# Computational lab notebook: a nanobody against a bacterial carrier domain

Target, a carrier domain-containing protein from Bacteria: MSYFRGVQRPELVSMEAIVKRYLSERLLIEFDGESGVDADSDLFQLGLMDSQAYVELIQFVEREFGLRFTDEELLSNVVVSLSGIVSLVSGAMDERARQNALRG

Starting nanobody, numbered sequentially along the chain: QVQLQESGGGLEQPGGSLRLSCATSGVDFNRAFIGWYRQAPGKQRELVATFIGSRSTIYADFVEGRFTISRDNAKNTVYLQMNGLRPEDTAVYYCHAIVLTGSGNRGQQYWGQGTQVTVSS

Predicted structure:
Amino acid sequence: MSYFRGVQRPELVSMEAIVKRYLSERLLIEFDGESGVDADSDLFQLGLMDSQAYVELIQFVEREFGLRFTDEELLSNVVVSLSGIVSLVSGAMDERARQNALRG
Amino acid sequence: QVQLQESGGGLEQPGGSLRLSCATSGVDFNRAFIGWYRQAPGKQRELVATFIGSRSTIYADFVEGRFTISRDNAKNTVYLQMNGLRPEDTAVYYCHAIVLTGSGNRGQQYWGQGTQVTVSS
């Protein structure tokens, strides 16, 4: 599901655009129009991504959004689509925000 | 259909060596994280070493350079070379795969049946 229950969160649209741009520029994945690739497409099944490219994507996500995934988190939260990646990032950022609020 | 079959476990002395093998079928090594976990009696299953890319691997800290993961793509086989064995390495060793093409937005996990490694004098 590309949207949060009837309301599109503006921060998720920005995250999606950032990740989509990376995928387009680095992996040459075309999300617009004629390709048939959308946010829910399985990029591994379509042959558009391999495991090394996934690791590099995660490294990009960590740098871009200021995140650090442990080895266990990386291995237990493998995502295969643009929407899955956005959910992974947003979930990690929400958890960090929750942890920061508990300190305050 | 994904199948993982371990072999090469056994009894060894401290300081000794073993080489574990995981024969795979139905796994594309370029679209999977594949490697080894272990579980000692009374403990949780823990990562030993895994490939996460053609040039990328993860080793648990306790390995301390003693174990080496490798693979032979032509034979569809992943190996764990275990050197400098210690009694605390005693465990069942499992081959594990996360296949990066699965249902929904998640990869699919597969486990082998395990091979026993016992290190005692």

All structures and outcomes below are computed, not measured: none of these nanobodies has been made or tested, and every effect on binding is a prediction.

## Step 1: Gly107Asn

The first substitution is in CDR3 of the binder. Gly107 has no side chain to offer, but its backbone hydrogen-bonds with the backbone of the target's Val78.

The variant is predicted to bind better than the starting design and becomes the template. Asn107 loses that backbone bond and only grazes Val78, while the binder's Ser56 gains packing against the target's Val55. Some neighboring CDR3 contacts thin out as well, so the contacts do not explain the gain.

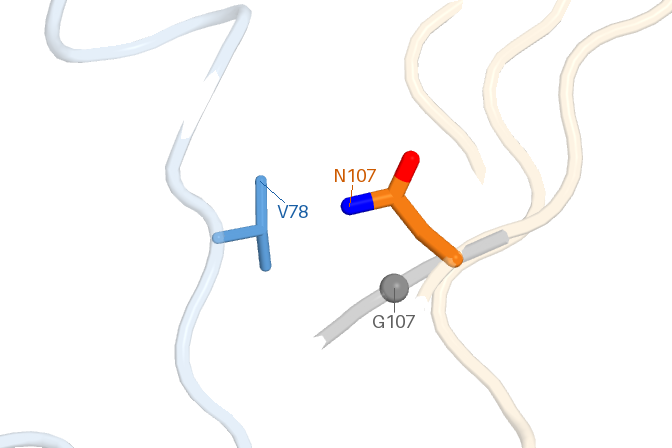
Gly107Asn beside the target's Val78, with the old side chain in gray, the new one in orange and the target in blue. Throughout, dashed lines are the polar contacts of just the one model drawn; the text follows the consensus of the predictions, so the two can differ.

## Step 2: Gly102Tyr + Gly104Leu

Two more CDR3 glycines change together. In the template, Gly102 lies lightly against the target's Asp42, Gln45 and Val80, and Gly104 lightly against Val80.

The pair scores far below the template, which stays as it was. The model finds no dependable placement for this variant, so there are no new contacts to read. Both substitutions put a large side chain where there was none, and crowding is a likely cause, though the pair does not show which one matters more.

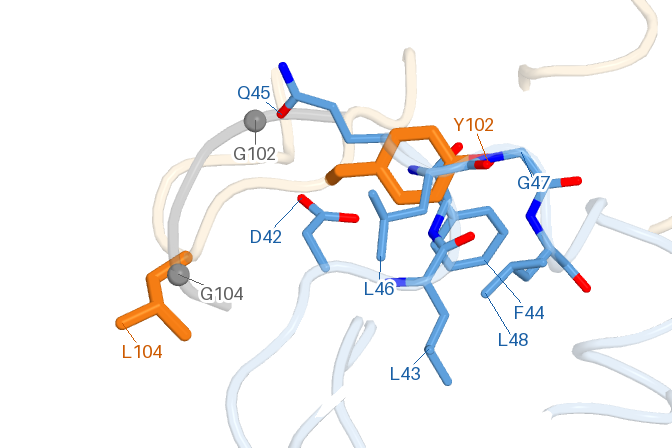
Gly102Tyr and Gly104Leu laid onto the earlier design's pose, near target residues Asp42 to Leu48.

## Step 3: Leu100Tyr

Leu100, also in CDR3, packs against three target residues: Phe44, Ser51 and Val78. Tyrosine replaces it.

This variant is predicted to bind far worse, and the template is kept. No trustworthy pose emerges. Tyrosine is bulkier than leucine and carries a polar hydroxyl, which probably suits this largely greasy contact less well.

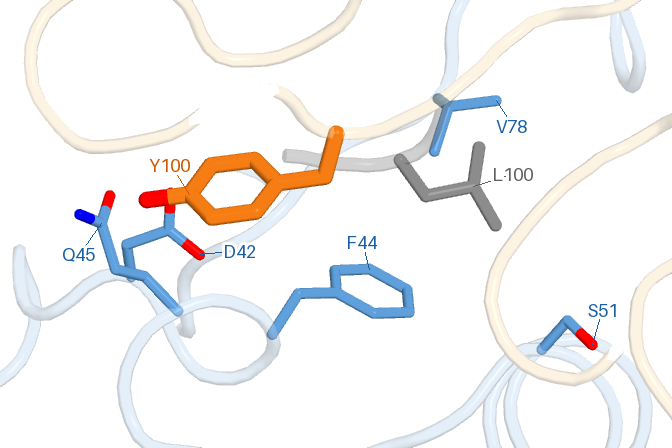
Leu100Tyr laid onto the earlier design's pose, near the target's Phe44, Ser51 and Val78.

## Step 4: Arg31Ser + Arg55Ile

Here two arginines go at once. The side chain of Arg31, in CDR1, hydrogen-bonds to the backbone of the target's Phe44. Arg55, in CDR2, does more: its backbone bonds to Gln52, its side chain packs there too, and it forms a salt bridge with Glu56.

The double variant scores far below the template and is set aside. Its pose cannot be relied on. Isoleucine has no charge and cannot form the salt bridge, but whether that loss, the change at 31 or the combination is responsible stays open.

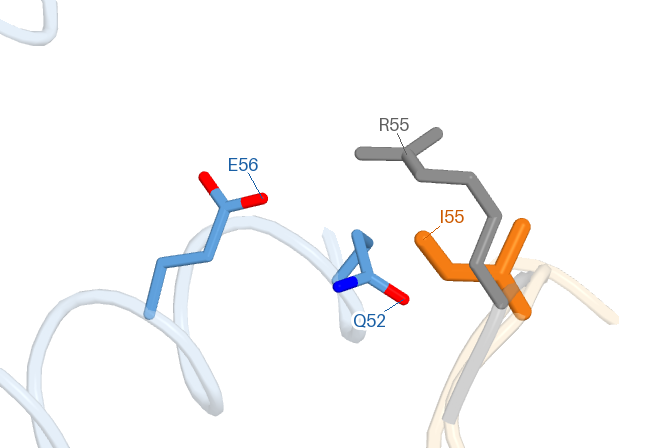
Arg55Ile laid onto the earlier design's pose, near the target's Gln52 and Glu56.

## Step 5: Phe29Val

Phe29 is in CDR1 and makes only slight contact with the target's Ser51. Valine is a smaller, non-aromatic replacement.

Despite that modest contact, the variant is predicted to bind far worse, and the template does not change. The model cannot place it with confidence. The target contacts do not explain so large a drop; perhaps the bulk of phenylalanine matters within the binder itself.

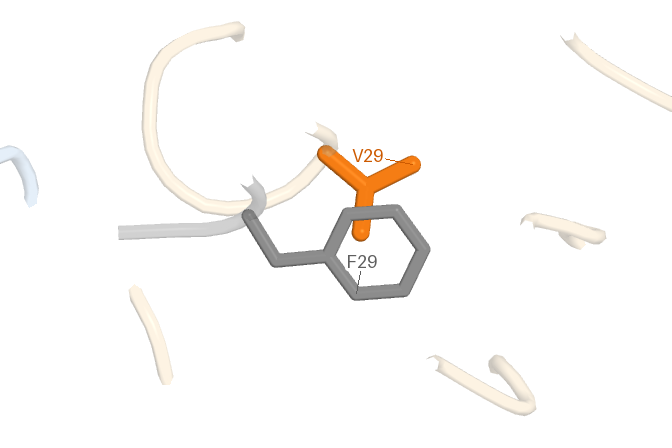
Phe29Val in CDR1, where no target residue is close enough to be drawn.

## Step 6: Arg31Leu + Thr50Ile

Position 31 changes again, this time to leucine, together with Thr50 in CDR2. Arg31 still bonds through its side chain to the backbone of Phe44, and Thr50 packs against the target's Leu75.

The pair is predicted to bind better, and both substitutions enter the template. Leu31 now packs against Asp50, while Ile50 keeps the contact with Leu75. A greasier side chain beside Leu75 is a plausible part of the gain, but the two effects are not separated.

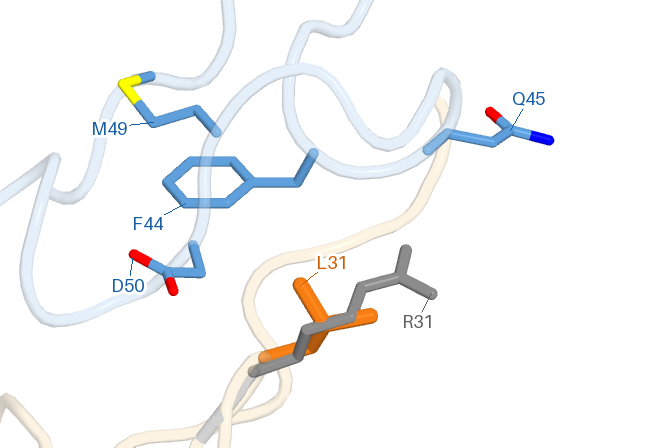
Arg31Leu near the target's Phe44, Gln45, Met49 and Asp50.

## Step 7: Ile50Val + Ile58Val

Both substitutions trim a CDR2 isoleucine to valine. In the template, Ile50 packs against Leu75, and Ile58 against Asp71 and Leu75.

The trimmed pair scores below the template, a plain loss though not a collapse, and is not carried forward. Val50 merely brushes Leu75, and Val58 holds on to Asp71 alone. Valine is smaller than isoleucine, so reduced greasy contact with Leu75 is the likely reason, with the shares of the two positions unknown.

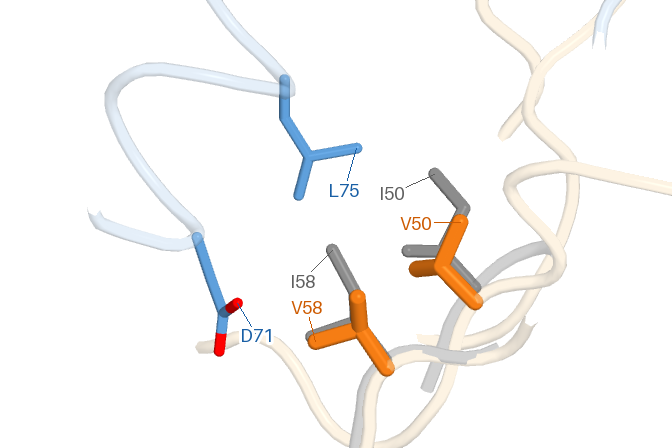
Ile50Val and Ile58Val near the target's Asp71 and Leu75.

## Step 8: Ile52Ser + Ser54Tyr

Ile52, in CDR2, packs against the target's Val55. Nearby Ser54 uses its backbone to hydrogen-bond to Gln52. The first becomes small and polar, the second large and aromatic.

The result is predicted to bind far worse, leaving the template in place. Ser52 touches Ser51 and Val55 only lightly. Tyr54 keeps the backbone bond and adds packing on Gln52, yet the binder's Ile58 loses Leu75. Swapping a greasy side chain for a polar one opposite Val55 may well hurt, but the pairing prevents a firm assignment.

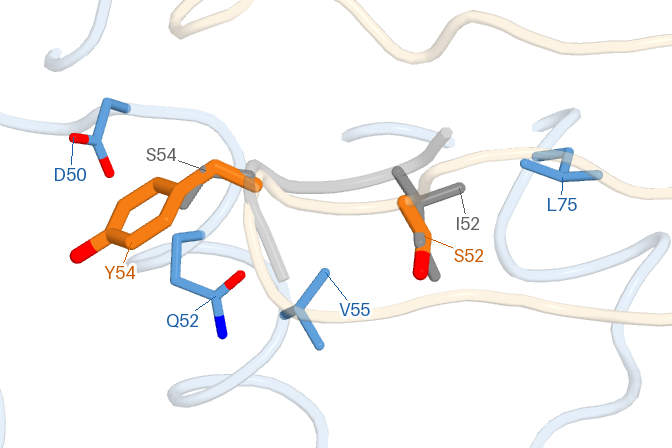
Ile52Ser and Ser54Tyr near the target's Asp50, Gln52, Val55 and Leu75.

## Step 9: Ser56Ile + Leu100Phe

Ser56, in CDR2, hydrogen-bonds to Gln52 and packs against Val55. Leu100, in CDR3, still packs against Phe44, Ser51 and Val78. Isoleucine and phenylalanine take their places.

The pair falls far below the template, which carries on unchanged, and the model offers no reliable pose. Isoleucine's side chain cannot hydrogen-bond, and phenylalanine is larger than leucine; either could contribute, and nothing here tells them apart.

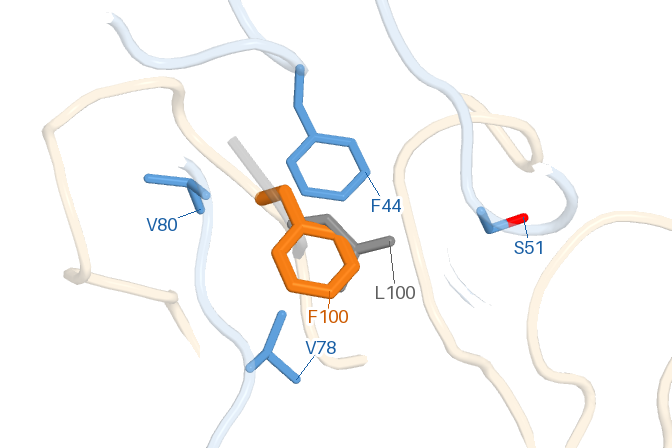
Leu100Phe laid onto the earlier design's pose, near the target's Phe44, Ser51, Val78 and Val80.

## Step 10: Gly53Gln

Gly53 is in CDR2, in light contact with the target's Ser51 and Gln52. Glutamine gives this position a long polar side chain.

The variant is predicted to bind far worse, so the glycine stays in the template. No confident placement is found. The added bulk probably has too little room so near the target.

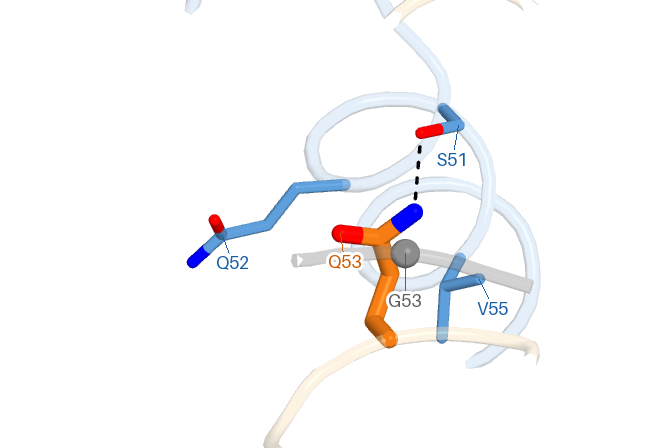
Gly53Gln near the target's Ser51, Gln52 and Val55.

## Step 11: Ile98Thr

In CDR3, Ile98 packs against Leu75. Threonine is smaller and more polar.

The score is about level with the template, which is retained. Thr98 has no lasting contact with the target, and the binder's Phe33 loses its packing on Ser51. As these losses cost almost nothing in the prediction, the contact from Ile98 appears to contribute little.

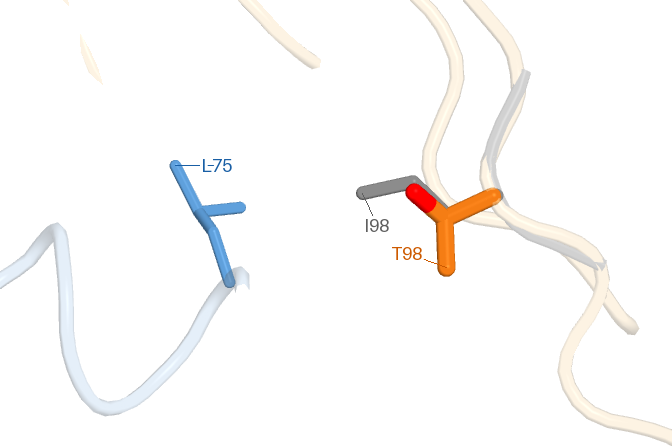
Ile98Thr near the target's Leu75.

## Step 12: Ile58Asn

Ile58, in CDR2, packs against Asp71 and Leu75. This time asparagine replaces it, and nothing else changes.

The variant scores far below the template and is dropped. Its pose is not dependable. Asparagine is polar, which likely makes it a poor partner for Leu75.

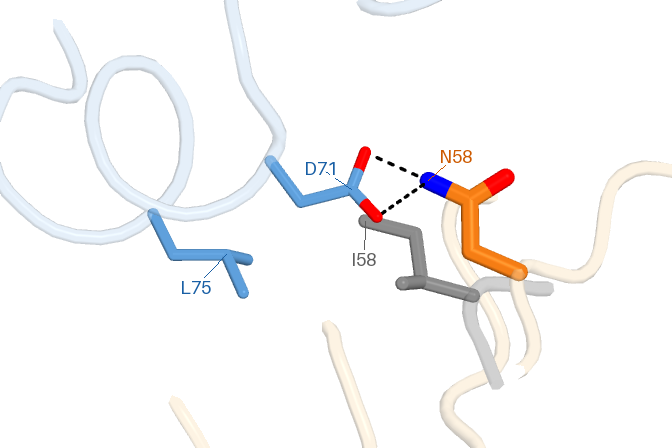
Ile58Asn near the target's Asp71 and Leu75.

## Step 13: Ile58Thr

The same isoleucine, with the same contacts to Asp71 and Leu75, now becomes threonine, which is close to valine in size but has a hydroxyl group.

It too is predicted to bind far worse, and Ile58 remains in the template. Again the model commits to no pose. Since valine at this position, even paired with a second change, cost less, polarity seems to be a larger problem than lost size.

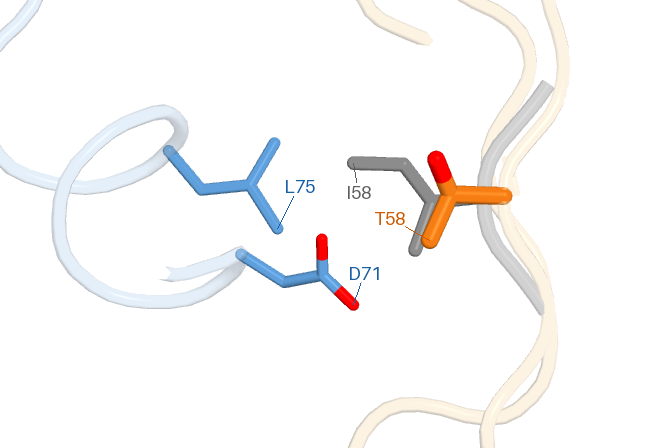
Ile58Thr laid onto the earlier design's pose, near the target's Asp71 and Leu75.

## Step 14: Arg55His

Arg55 in CDR2 still has its backbone bond to Gln52, its packing there and its salt bridge with Glu56. Histidine takes its place, alone.

The prediction barely moves, and the template is kept. His55 retains only the backbone bond to Gln52; the salt bridge is gone, and Ser56 and Ile58 each lose a packing contact. The salt bridge therefore looks dispensable in this model, at least when histidine is the replacement.

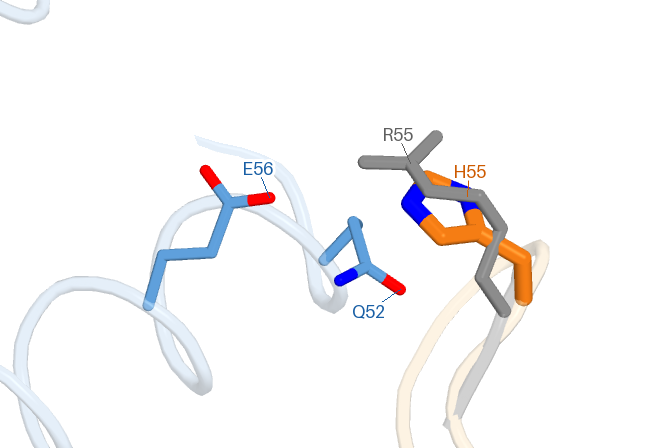
Arg55His near the target's Gln52 and Glu56.

## Step 15: Gly53Phe

Gly53, lightly touching Ser51 and Gln52, is tried with a large aromatic side chain.

Phenylalanine scores far below the template, and glycine stays. There is no trustworthy pose. Glutamine and phenylalanine differ in polarity but share bulk, so size is the likelier obstacle.

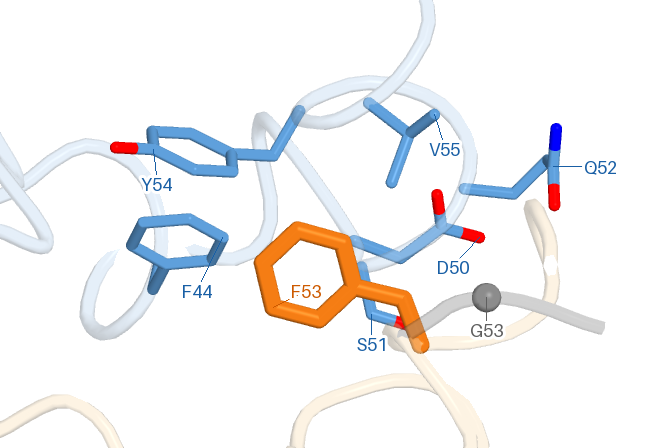
Gly53Phe laid onto the earlier design's pose, near target residues Phe44 and Asp50 to Val55.

## Step 16: Leu100Pro

Leu100 returns on its own, with its packing against Phe44, Ser51 and Val78. Proline is smaller and more rigid.

The variant is predicted to bind far worse and does not replace the template. The binder shifts on the target, Pro100 keeps only Phe44, and Ser56 and Ile58 lose packing on Val55 and Leu75. Proline probably offers too little greasy surface to hold all three of leucine's partners.

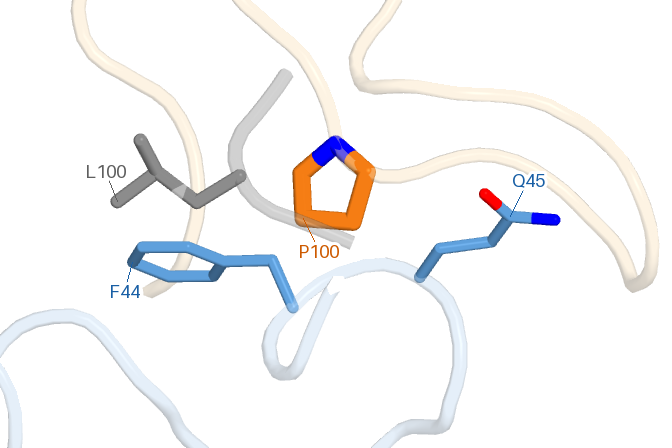
Leu100Pro with the old binder laid onto the new pose, near the target's Phe44 and Gln45.

## Step 17: Thr101Gly

Next to Leu100 in CDR3, Thr101 packs against the target's Phe44. Glycine removes its side chain altogether.

This variant is predicted to bind better and becomes the template. Gly101 rests only lightly near Asp42, Phe44 and Val80, while the binder's Asn105 now packs on Val80 and Asn107 on Val78. The smaller, more flexible residue may let its neighbors settle closer.

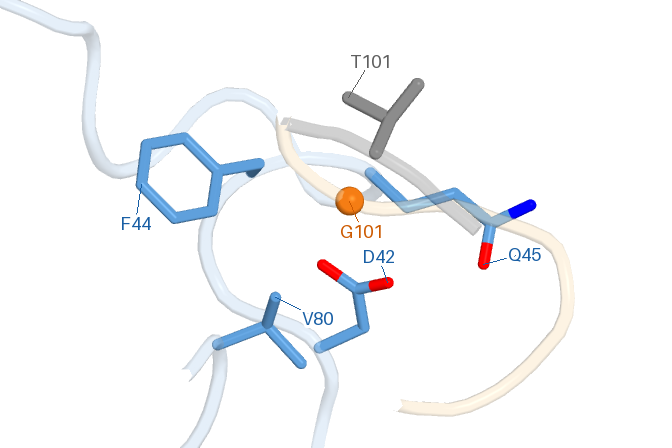
Thr101Gly near the target's Asp42, Phe44, Gln45 and Val80.

## Step 18: Leu31Ile + Ser54Lys

Leu31, in CDR1, packs against Asp50, and Ser54, in CDR2, bonds to Gln52 through its backbone. They become isoleucine and lysine.

The pair scores much the same as the template, which is retained. Ile31 packs on Phe44 instead of Asp50, and Lys54 keeps the backbone bond. Leucine and isoleucine are similar in size and greasiness, which fits the small effect.

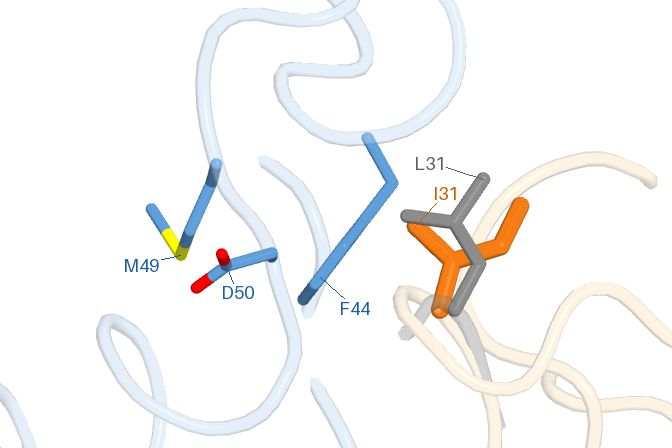
Leu31Ile near the target's Phe44, Met49 and Asp50.

## Step 19: Asn107Leu

Asn107, the CDR3 residue introduced in the first step, now packs against Val78. Leucine trades its polar side chain for a greasy one.

The variant is predicted to bind far worse, and the template keeps its asparagine. The binder adopts a different pose, with Leu107 packed on the target's own Ile58. A greasy side chain here may favor that other arrangement.

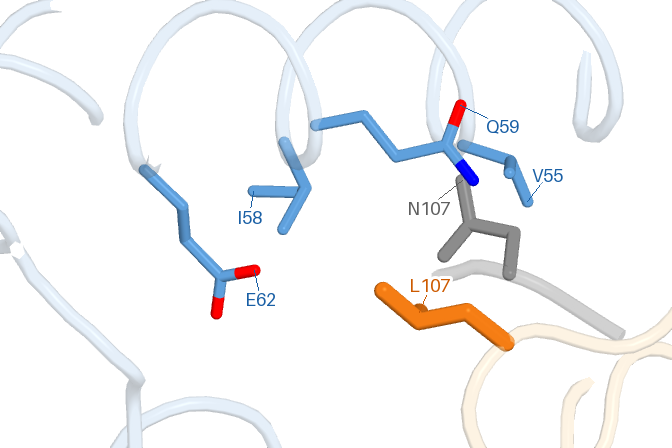
Asn107Leu with the old binder laid onto the new pose, near the target's Val55, Ile58, Gln59 and Glu62.

The best design overall is the template from step 17, carrying Arg31Leu, Thr50Ile, Thr101Gly and Gly107Asn. It is predicted to bind far better than the starting nanobody.

Final nanobody: QVQLQESGGGLEQPGGSLRLSCATSGVDFNLAFIGWYRQAPGKQRELVAIFIGSRSTIYADFVEGRFTISRDNAKNTVYLQMNGLRPEDTAVYYCHAIVLGGSGNRNQQYWGQGTQVTVSS

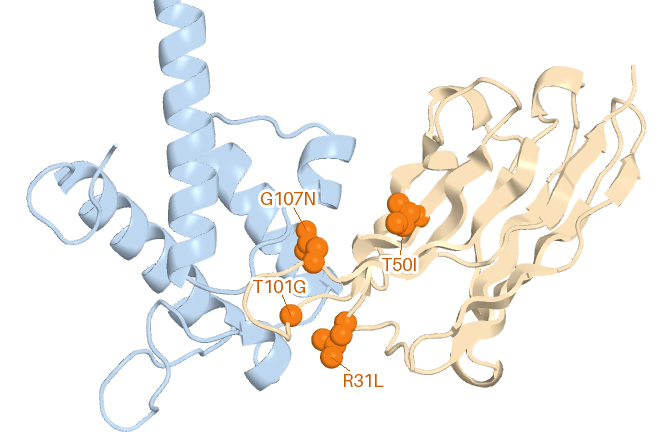
The whole final complex, with the target in pale blue, the binder in pale orange and the side chains that differ from the start as orange spheres.

## What this target wants from a binder

The predictions favor greasy, well-sized side chains against the target's Leu75, Val55, Val78 and Phe44. Leucine at binder position 100 is the clearest case: tyrosine and proline each fail alone, and phenylalanine fails in a pair. Position 58 wants isoleucine; asparagine and threonine both do badly there. Isoleucine also looks right at 50 and 52, though those positions changed only in pairs.

Glycine is favored at 53, where both larger residues fail, and at 101, where it improves on threonine. Filling 102 and 104 together is also costly. At 107, asparagine outscores both glycine and leucine. Phe29 should stay, even though its target contacts do not show why.

Other positions are more forgiving. Threonine at 98 and histidine at 55 change little, and leucine or isoleucine seems acceptable at 31. Ser54 bonds through its backbone, and lysine is tolerated there in a pair. Ser56 is best left alone, since its one replacement failed alongside another change.

What to avoid, then, is polarity at position 58, bulk at the CDR2 glycine, and any swap at Leu100 that ignores its three partners. A visible contact is not always a valuable one: the salt bridge to Glu56 can go at little predicted cost, while barely touching residues such as Gly53 can be decisive.